The target is Glu S.griseus protease inhibitor, from Mesangiospermae.

Target sequence: MASECKGKSSWPELVGVEGTVAVATIERENPLVDANTVLKGSIVTADFRCDRVRVWVTKHGIVYQAPRIG

Starting binder sequence: SLRRMIKAFIKKAKRIISGYVKNGEYDKAKKAVIEAMRELVKFLELVDEYENDEEGINLIIELLKFMQAQLKDESQFEELLKEIQDFIDALN

Here is the predicted structure of the unmutated complex.
Amino acid sequence: MASECKGKSSWPELVGVEGTVAVATIERENPLVDANTVLKGSIVTADFRCDRVRVWVTKHGIVYQAPRIG
Amino acid sequence: SLRRMIKAFIKKAKRIISGYVKNGEYDKAKKAVIEAMRELVKFLELVDEYENDEEGINLIIELLKFMQAQLKDESQFEELLKEIQDFIDALN
């Protein structure tokens, strides 16, 4: 059973970065994931995926928490 | 008040960062800028809760521009300077 996702899994250095730039950086640094911005307060699924990075952004599009695989 | 807290933070951050730059302590200046940006994100979240707080946004931009000016002549900071500019652009 695969218990760990491959590649870089967390990007704490992207807090304060504009969301579209953060998405591009994430997908460049781990080509196995799809990254997408998610607006603060959005309802999202509670599942876990190794190929997904949610990039949480403020209403101005600024990353406000460390993106990570999940 | 939130604006008073932001103003106090800006004053402290400017003193610390300009001090490191004046002393040629660029590793410390970089750390201080990154930490200041993280604090500014927290202030941005609070400013957003007080709809149309234009002064709070302008105060955040003030520190971002100050940090940009402190590092602008240092090629080692090209990536950080772009991140700061993107932050400013997102707020305008």

All structures and changes in binding described here come from calculation, not experiment.

Design 1 makes two replacements in the starting binder, D48E and E83K, and predicted affinity rises. In binder helix 2, Asp48 lies against target Lys59 and hydrogen bonds to His60. Glu48, one methylene longer, hydrogen bonds to target Thr58 and His60 and to the backbone of Lys59 and His60. In helix 4, Lys83 rests on target Val17 just as Glu83 does. The added reach at position 48 is therefore the likelier source of the gain. Both replacements enter the baseline, the best design so far.

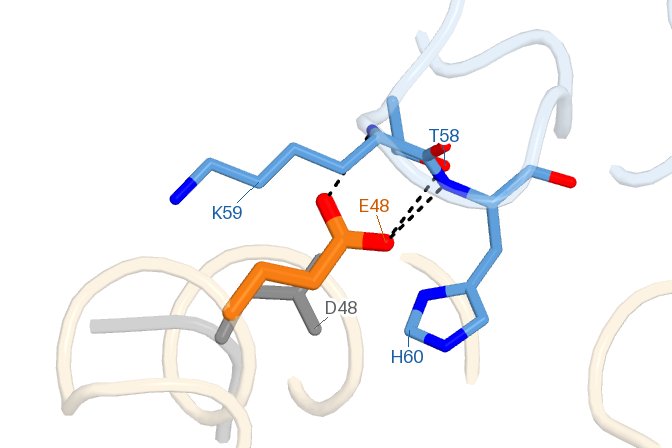
D48E beside target Thr58, Lys59 and His60, with the old side chain in gray, the new one in orange and target residues in blue. These views use one predicted model apiece and draw its polar contacts as dashes; some don't hold up in repeat predictions, and the text doesn't count them.

Design 2 combines E48D with F87M and is strongly disfavored by the calculation. In the baseline, binder Phe87 of helix 4 lies against target Gly16 and Ile62. The variant gives up this aromatic ring while shortening residue 48. It cannot be placed reliably on the target, so its contacts are unknown, and the baseline stands.

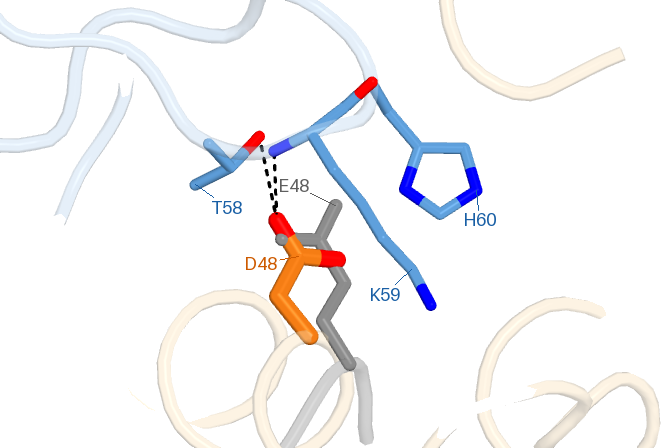
E48D with target Thr58, Lys59 and His60.

Design 3 makes E48D alone, which is predicted to impair binding. Binder Asp48 still touches target Lys59 and hydrogen bonds to His60, but the bonds to Thr58 and the loop backbone disappear. Because charge is unchanged, the comparison points to length as the advantage of Glu48, which is kept. The loss is smaller than in design 2, suggesting that F87M carries its own cost there.

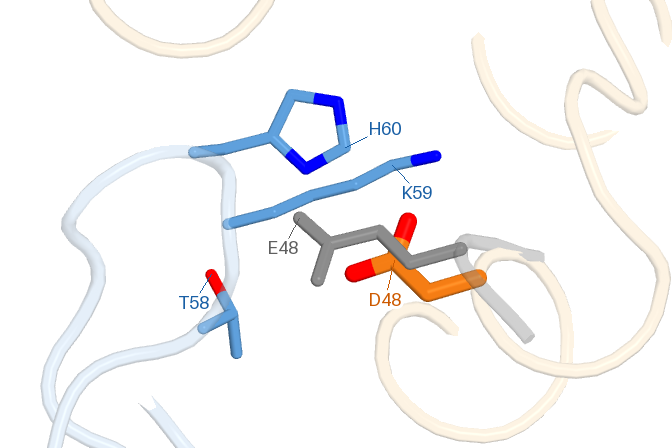
The single replacement E48D near target Thr58, Lys59 and His60.

With E48H in design 4, predicted affinity falls sharply. No dependable model of the complex results. Histidine can form hydrogen bonds, but its rigid, largely neutral ring probably cannot reproduce those that a flexible glutamate makes with the target loop from Thr58 to His60. The binder retains Glu48.

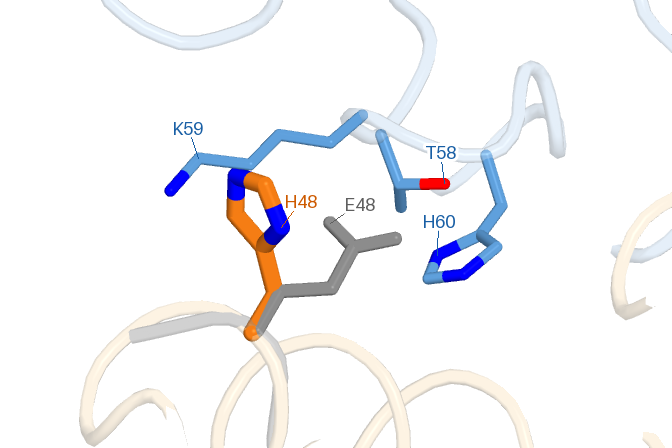
E48H superimposed on the baseline pose, with target Thr58, Lys59 and His60.

Design 5 introduces E45L, which is computed to be favorable. Glu45, in binder helix 2, forms a salt bridge with target Lys40 and leans on Tyr64. Leu45 forfeits the charge pair but fits against Lys40, Thr58 and Tyr64 together. A lysine stem, a threonine methyl group and a tyrosine ring all offer nonpolar surface, and covering it may be worth more than a salt bridge that competes with water. This design becomes the baseline.

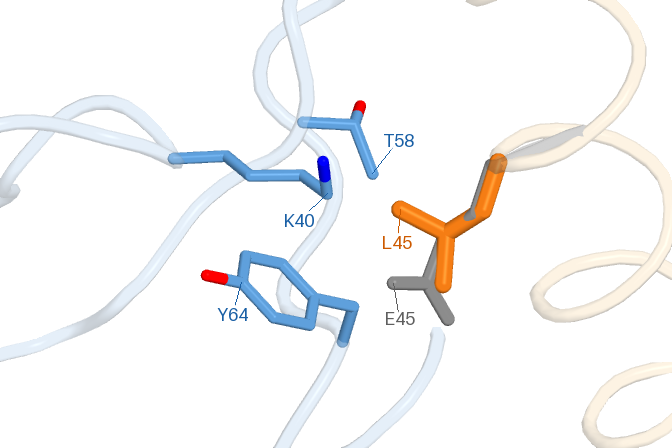
E45L among target Lys40, Thr58 and Tyr64.

Design 6 pairs E48W with I57Q and is predicted to impair binding severely. The calculation settles on no trustworthy arrangement of the two proteins. Binder Ile57, in helix 3, only grazes target His60 in the baseline, so exchanging the hydrogen bonds of Glu48 for a bulky indole is the more plausible cause, although the effects are not separated. Neither replacement is kept.

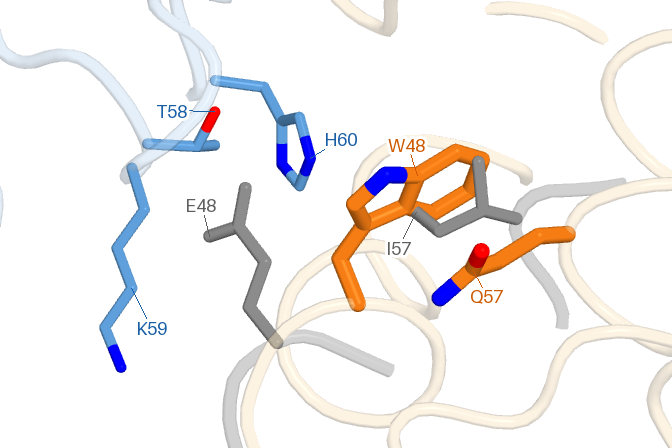
E48W and I57Q overlaid on the baseline pose, with target Thr58, Lys59 and His60.

In design 7, V41S and F87N are together computed to be highly unfavorable. In the baseline, Val41 of binder helix 2 contacts target Tyr64, and binder Phe87 contacts target Ile62. Smaller, polar side chains would presumably weaken hydrophobic packing from both helices at once, but there is no reliable structure to confirm this. The baseline is unchanged.

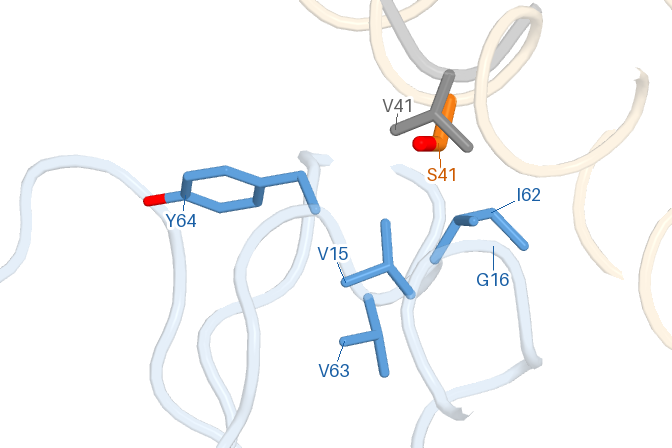
V41S with target Val15, Gly16, Ile62, Val63 and Tyr64.

Design 8 carries D86N, and predicted affinity falls. Asp86, in binder helix 4, makes only glancing contact with target Glu18 and Val21. Asn86 lies against Glu18 and hydrogen bonds to its backbone, while binder Ile57 settles onto target His60. These apparent gains do not explain the result, and the replacement is dropped.

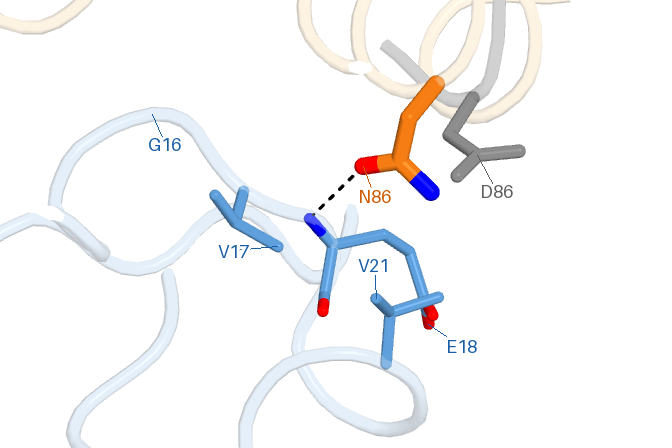
D86N near target Gly16, Val17, Glu18 and Val21.

Design 9, with L45Y and I57L, is disfavored by the calculation. Binder Tyr45 keeps contact with target Lys40 and Tyr64 and adds a backbone hydrogen bond with Lys40, but loses Thr58. Binder Leu57 meets target His60, binder Val41 gains target Val15 and Ile62, and binder Glu48 forms a salt bridge with target Lys40. Leucine may simply fit beside Thr58 better than a tyrosine ring does, though neither replacement is tested alone. Added contacts need not make a better interface, and the baseline stays.

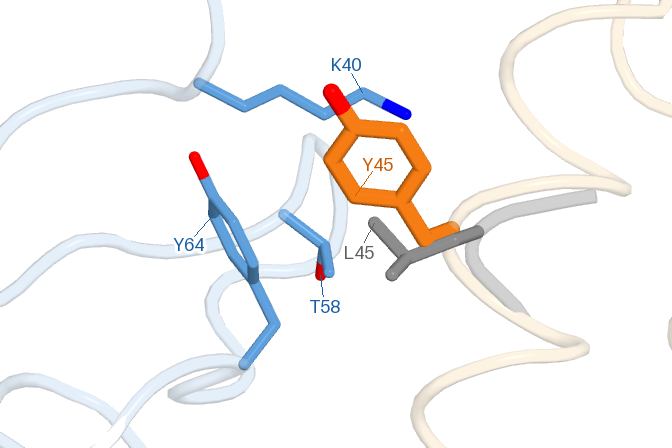
L45Y beside target Lys40, Thr58 and Tyr64.

Design 10 makes L44E and E48N, and predicted affinity falls steeply. Leu44, in binder helix 2, sits against target Thr58, His60 and Ile62. Glu44 keeps these neighbors and hydrogen bonds to Thr58 and His60, but it probably pays heavily for taking a charge out of water. Binder Asn48, like aspartate, misses Thr58 and the target backbone. A new contact between binder Val41 and target Ile62 does not compensate, and both replacements are set aside.

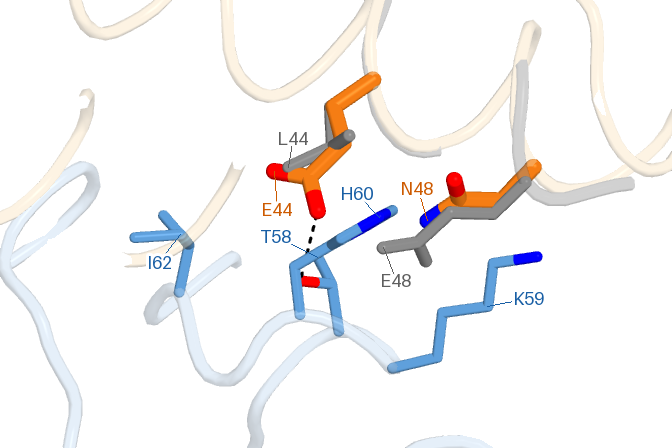
E48N and L44E with target Thr58, Lys59, His60 and Ile62.

The replacements in design 11, L44N and K83M, are strongly disfavored by the calculation. The variant's position on the target is uncertain. Asn44 removes the binder leucine that covers target Thr58, His60 and Ile62, while Met83 removes a charge next to target Val17. Together with design 10, this suggests that position 44 needs a nonpolar side chain, although each design includes a second change. The baseline keeps Leu44 and Lys83.

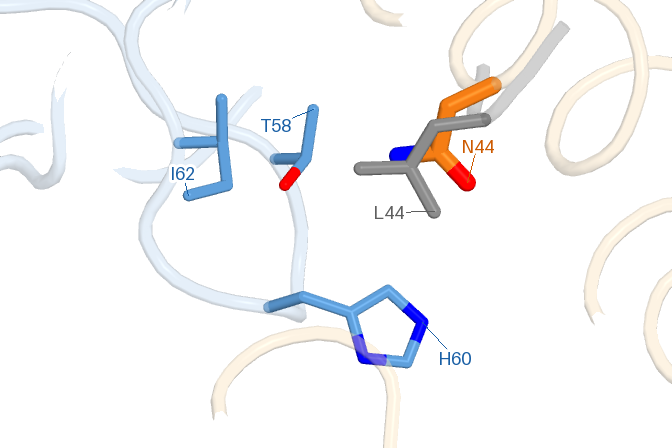
L44N near target Thr58, His60 and Ile62.

Design 12 combines E51Q and A90R, leaving predicted affinity essentially unchanged. Glu51, in a binder loop, forms a salt bridge with target Lys59, whereas Gln51 has no lasting contact. In binder helix 4, Ala90 touches target Ile62; Arg90 preserves that contact, reaches His60 and pairs with Glu18. The salt bridge gained may offset the one lost, or both may matter little. Neither replacement is carried forward.

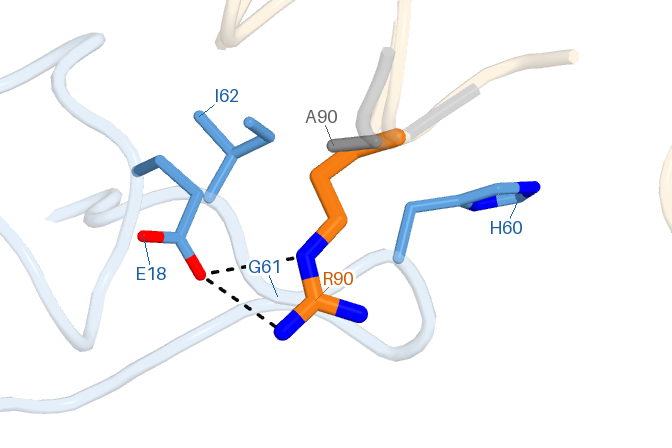
A90R with target Glu18, His60, Gly61 and Ile62.

Design 13 joins L45E to F87L and is computed to be very unfavorable. It yields no credible bound structure. Returning binder position 45 to glutamate undoes the favorable step of design 5, and leucine at position 87 may cover target Ile62 less well than phenylalanine. The share due to each is unknown, and both are discarded.

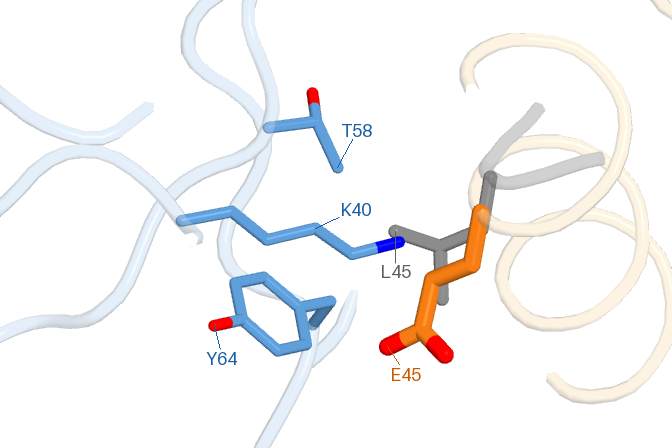
L45E among target Lys40, Thr58 and Tyr64.

In design 14, E74N is computed to be neutral. Neither glutamate nor asparagine at this binder loop position makes persistent contact with the target, which is consistent with the lack of effect. The baseline keeps Glu74.

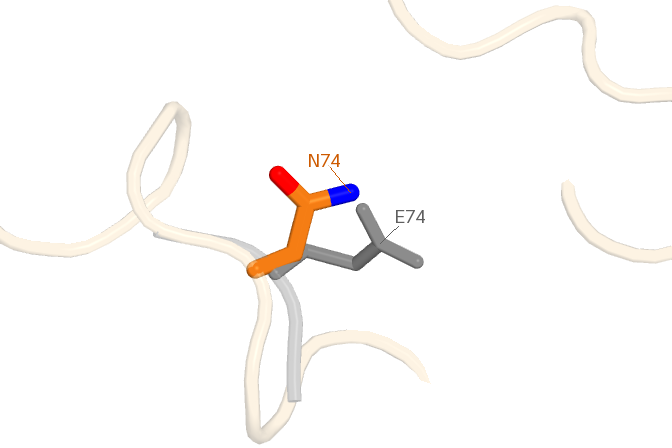
E74N, with no target residue near enough to be drawn.

Design 15 makes V41Q, which is predicted to impair binding greatly. The variant has no well-defined placement on the target. Binder Val41 offers a compact, nonpolar surface to target Tyr64, and glutamine is probably too long, too polar or both. This single replacement shows that position 41 is sensitive in its own right, which design 7 leaves open. Valine stays.

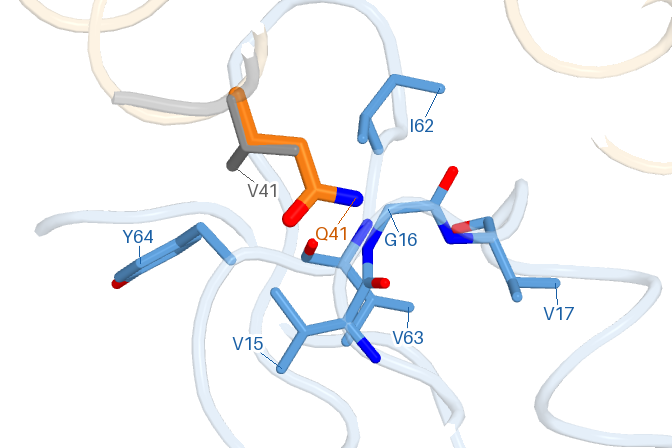
V41Q superimposed on the baseline pose, with target Val15, Gly16, Val17, Ile62, Val63 and Tyr64.

Design 16 brings together M37I and D86G and is favored by the calculation. The replaced residues hardly engage the target. In binder helix 2, Met37 brushes target Gly16, and Ile37 brushes Val15 as well. Binder Gly86 stays marginally in touch with target Glu18 but not Val21. The clearer changes lie elsewhere: binder Val41 now contacts target Val15, and binder Lys83 hydrogen bonds to the backbone of target Glu13 and Val15. The replacements may let the helices seat more closely, and removing Asp86 may ease repulsion from Glu18. Charge alone is an unlikely explanation, since D86N also removes it and is disfavored. The pair enters the baseline with the credit undivided.

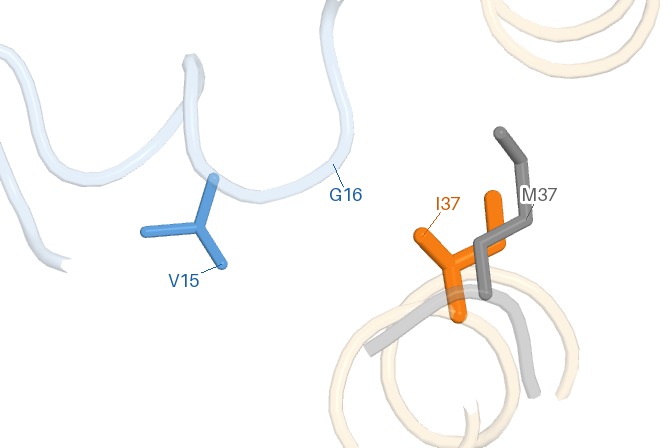
M37I beside target Val15 and Gly16.

With A90Q and L91E in design 17, predicted affinity falls a long way. In baseline helix 4, Ala90 rests on target Ile62 and Leu91 on target His60, but neither Gln90 nor Glu91 holds a contact. The binder shifts, bringing its Glu54 into a hydrogen bond with target His60 and its Ile61 against His60 and Ile62. Meanwhile, binder Leu44 leaves target Thr58 and His60, and binder Glu48 no longer lies against Thr58. The nonpolar end of helix 4 thus seems to help keep helix 2 in position. The baseline is retained.

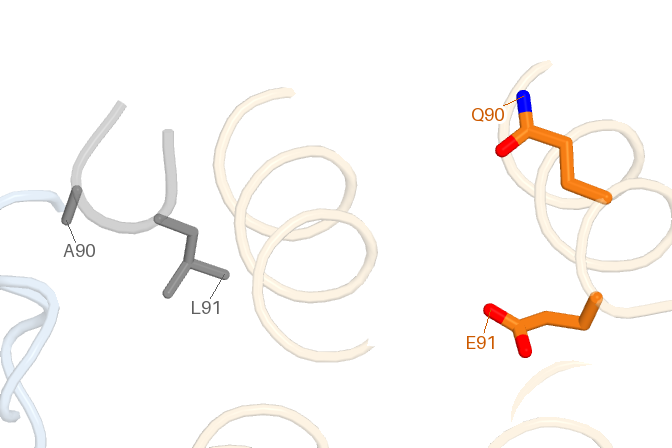
A90Q and L91E, with the old binder overlaid on the new pose and no target residue near enough to be drawn.

Design 18 combines K83R with F87M and is computed to be unfavorable. Binder Arg83 keeps the hydrogen bond to the backbone of target Glu13 and the contact with Val17, but loses lysine's bond to Val15 and its contact with Gly16. Binder Met87 touches target Gly16 as well as Ile62. The broad guanidinium group may fit this backbone less well, and flexible methionine may be a poor substitute for the ring, as design 2 also suggests. Neither replacement is adopted.

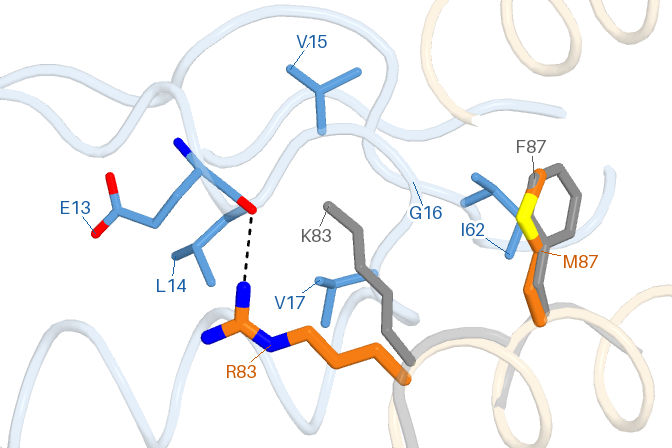
K83R and F87M with target Glu13, Leu14, Val15, Gly16, Val17 and Ile62.

The best of the series is design 16, which differs from the start by M37I, E45L, D48E, E83K and D86G. Its predicted binding is far better than that of the starting binder, and its interface is modelled with confidence.

Final binder sequence: SLRRMIKAFIKKAKRIISGYVKNGEYDKAKKAVIEAIRELVKFLLLVEEYENDEEGINLIIELLKFMQAQLKDESQFEELLKKIQGFIDALN

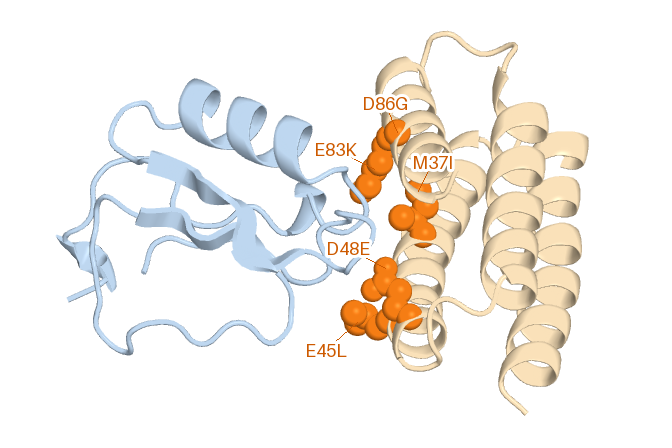
The final complex, with the target in pale blue, the binder in pale orange and side chains that differ from the start as orange spheres.

Against this target, the predictions favor nonpolar packing from binder helices 2 and 4, flanked by hydrogen bonds to the target backbone. On helix 2, they favor compact Val41 against target Val15 and Tyr64, Leu44 against target Thr58, His60 and Ile62, and Leu45 against target Lys40, Thr58 and Tyr64. Binder position 48 is best served by glutamate, which is long enough to engage the target loop from Thr58 to His60. Binder Arg38 also bonds to the backbone of target Pro12, although its contribution is untested.

On helix 4, where the evidence comes mostly from paired replacements, the predictions favor Lys83 reaching the backbone of target Glu13 and Val15, Phe87 and Ala90 on target Ile62, and Leu91 on target His60. Binder Ile37 and Gly86 are favored as a pair, and Arg90 is tolerated alongside Gln51.

The changes to avoid are shorter or ring-bearing side chains at binder position 48, glutamine at 41, glutamate at 45 and asparagine at 86. Polar residues at 44, 87 and 91 and tyrosine at 45 are probably costly too. An extra salt bridge or hydrogen bond does not by itself raise predicted affinity, so the size and nonpolar fit of each side chain deserve attention first.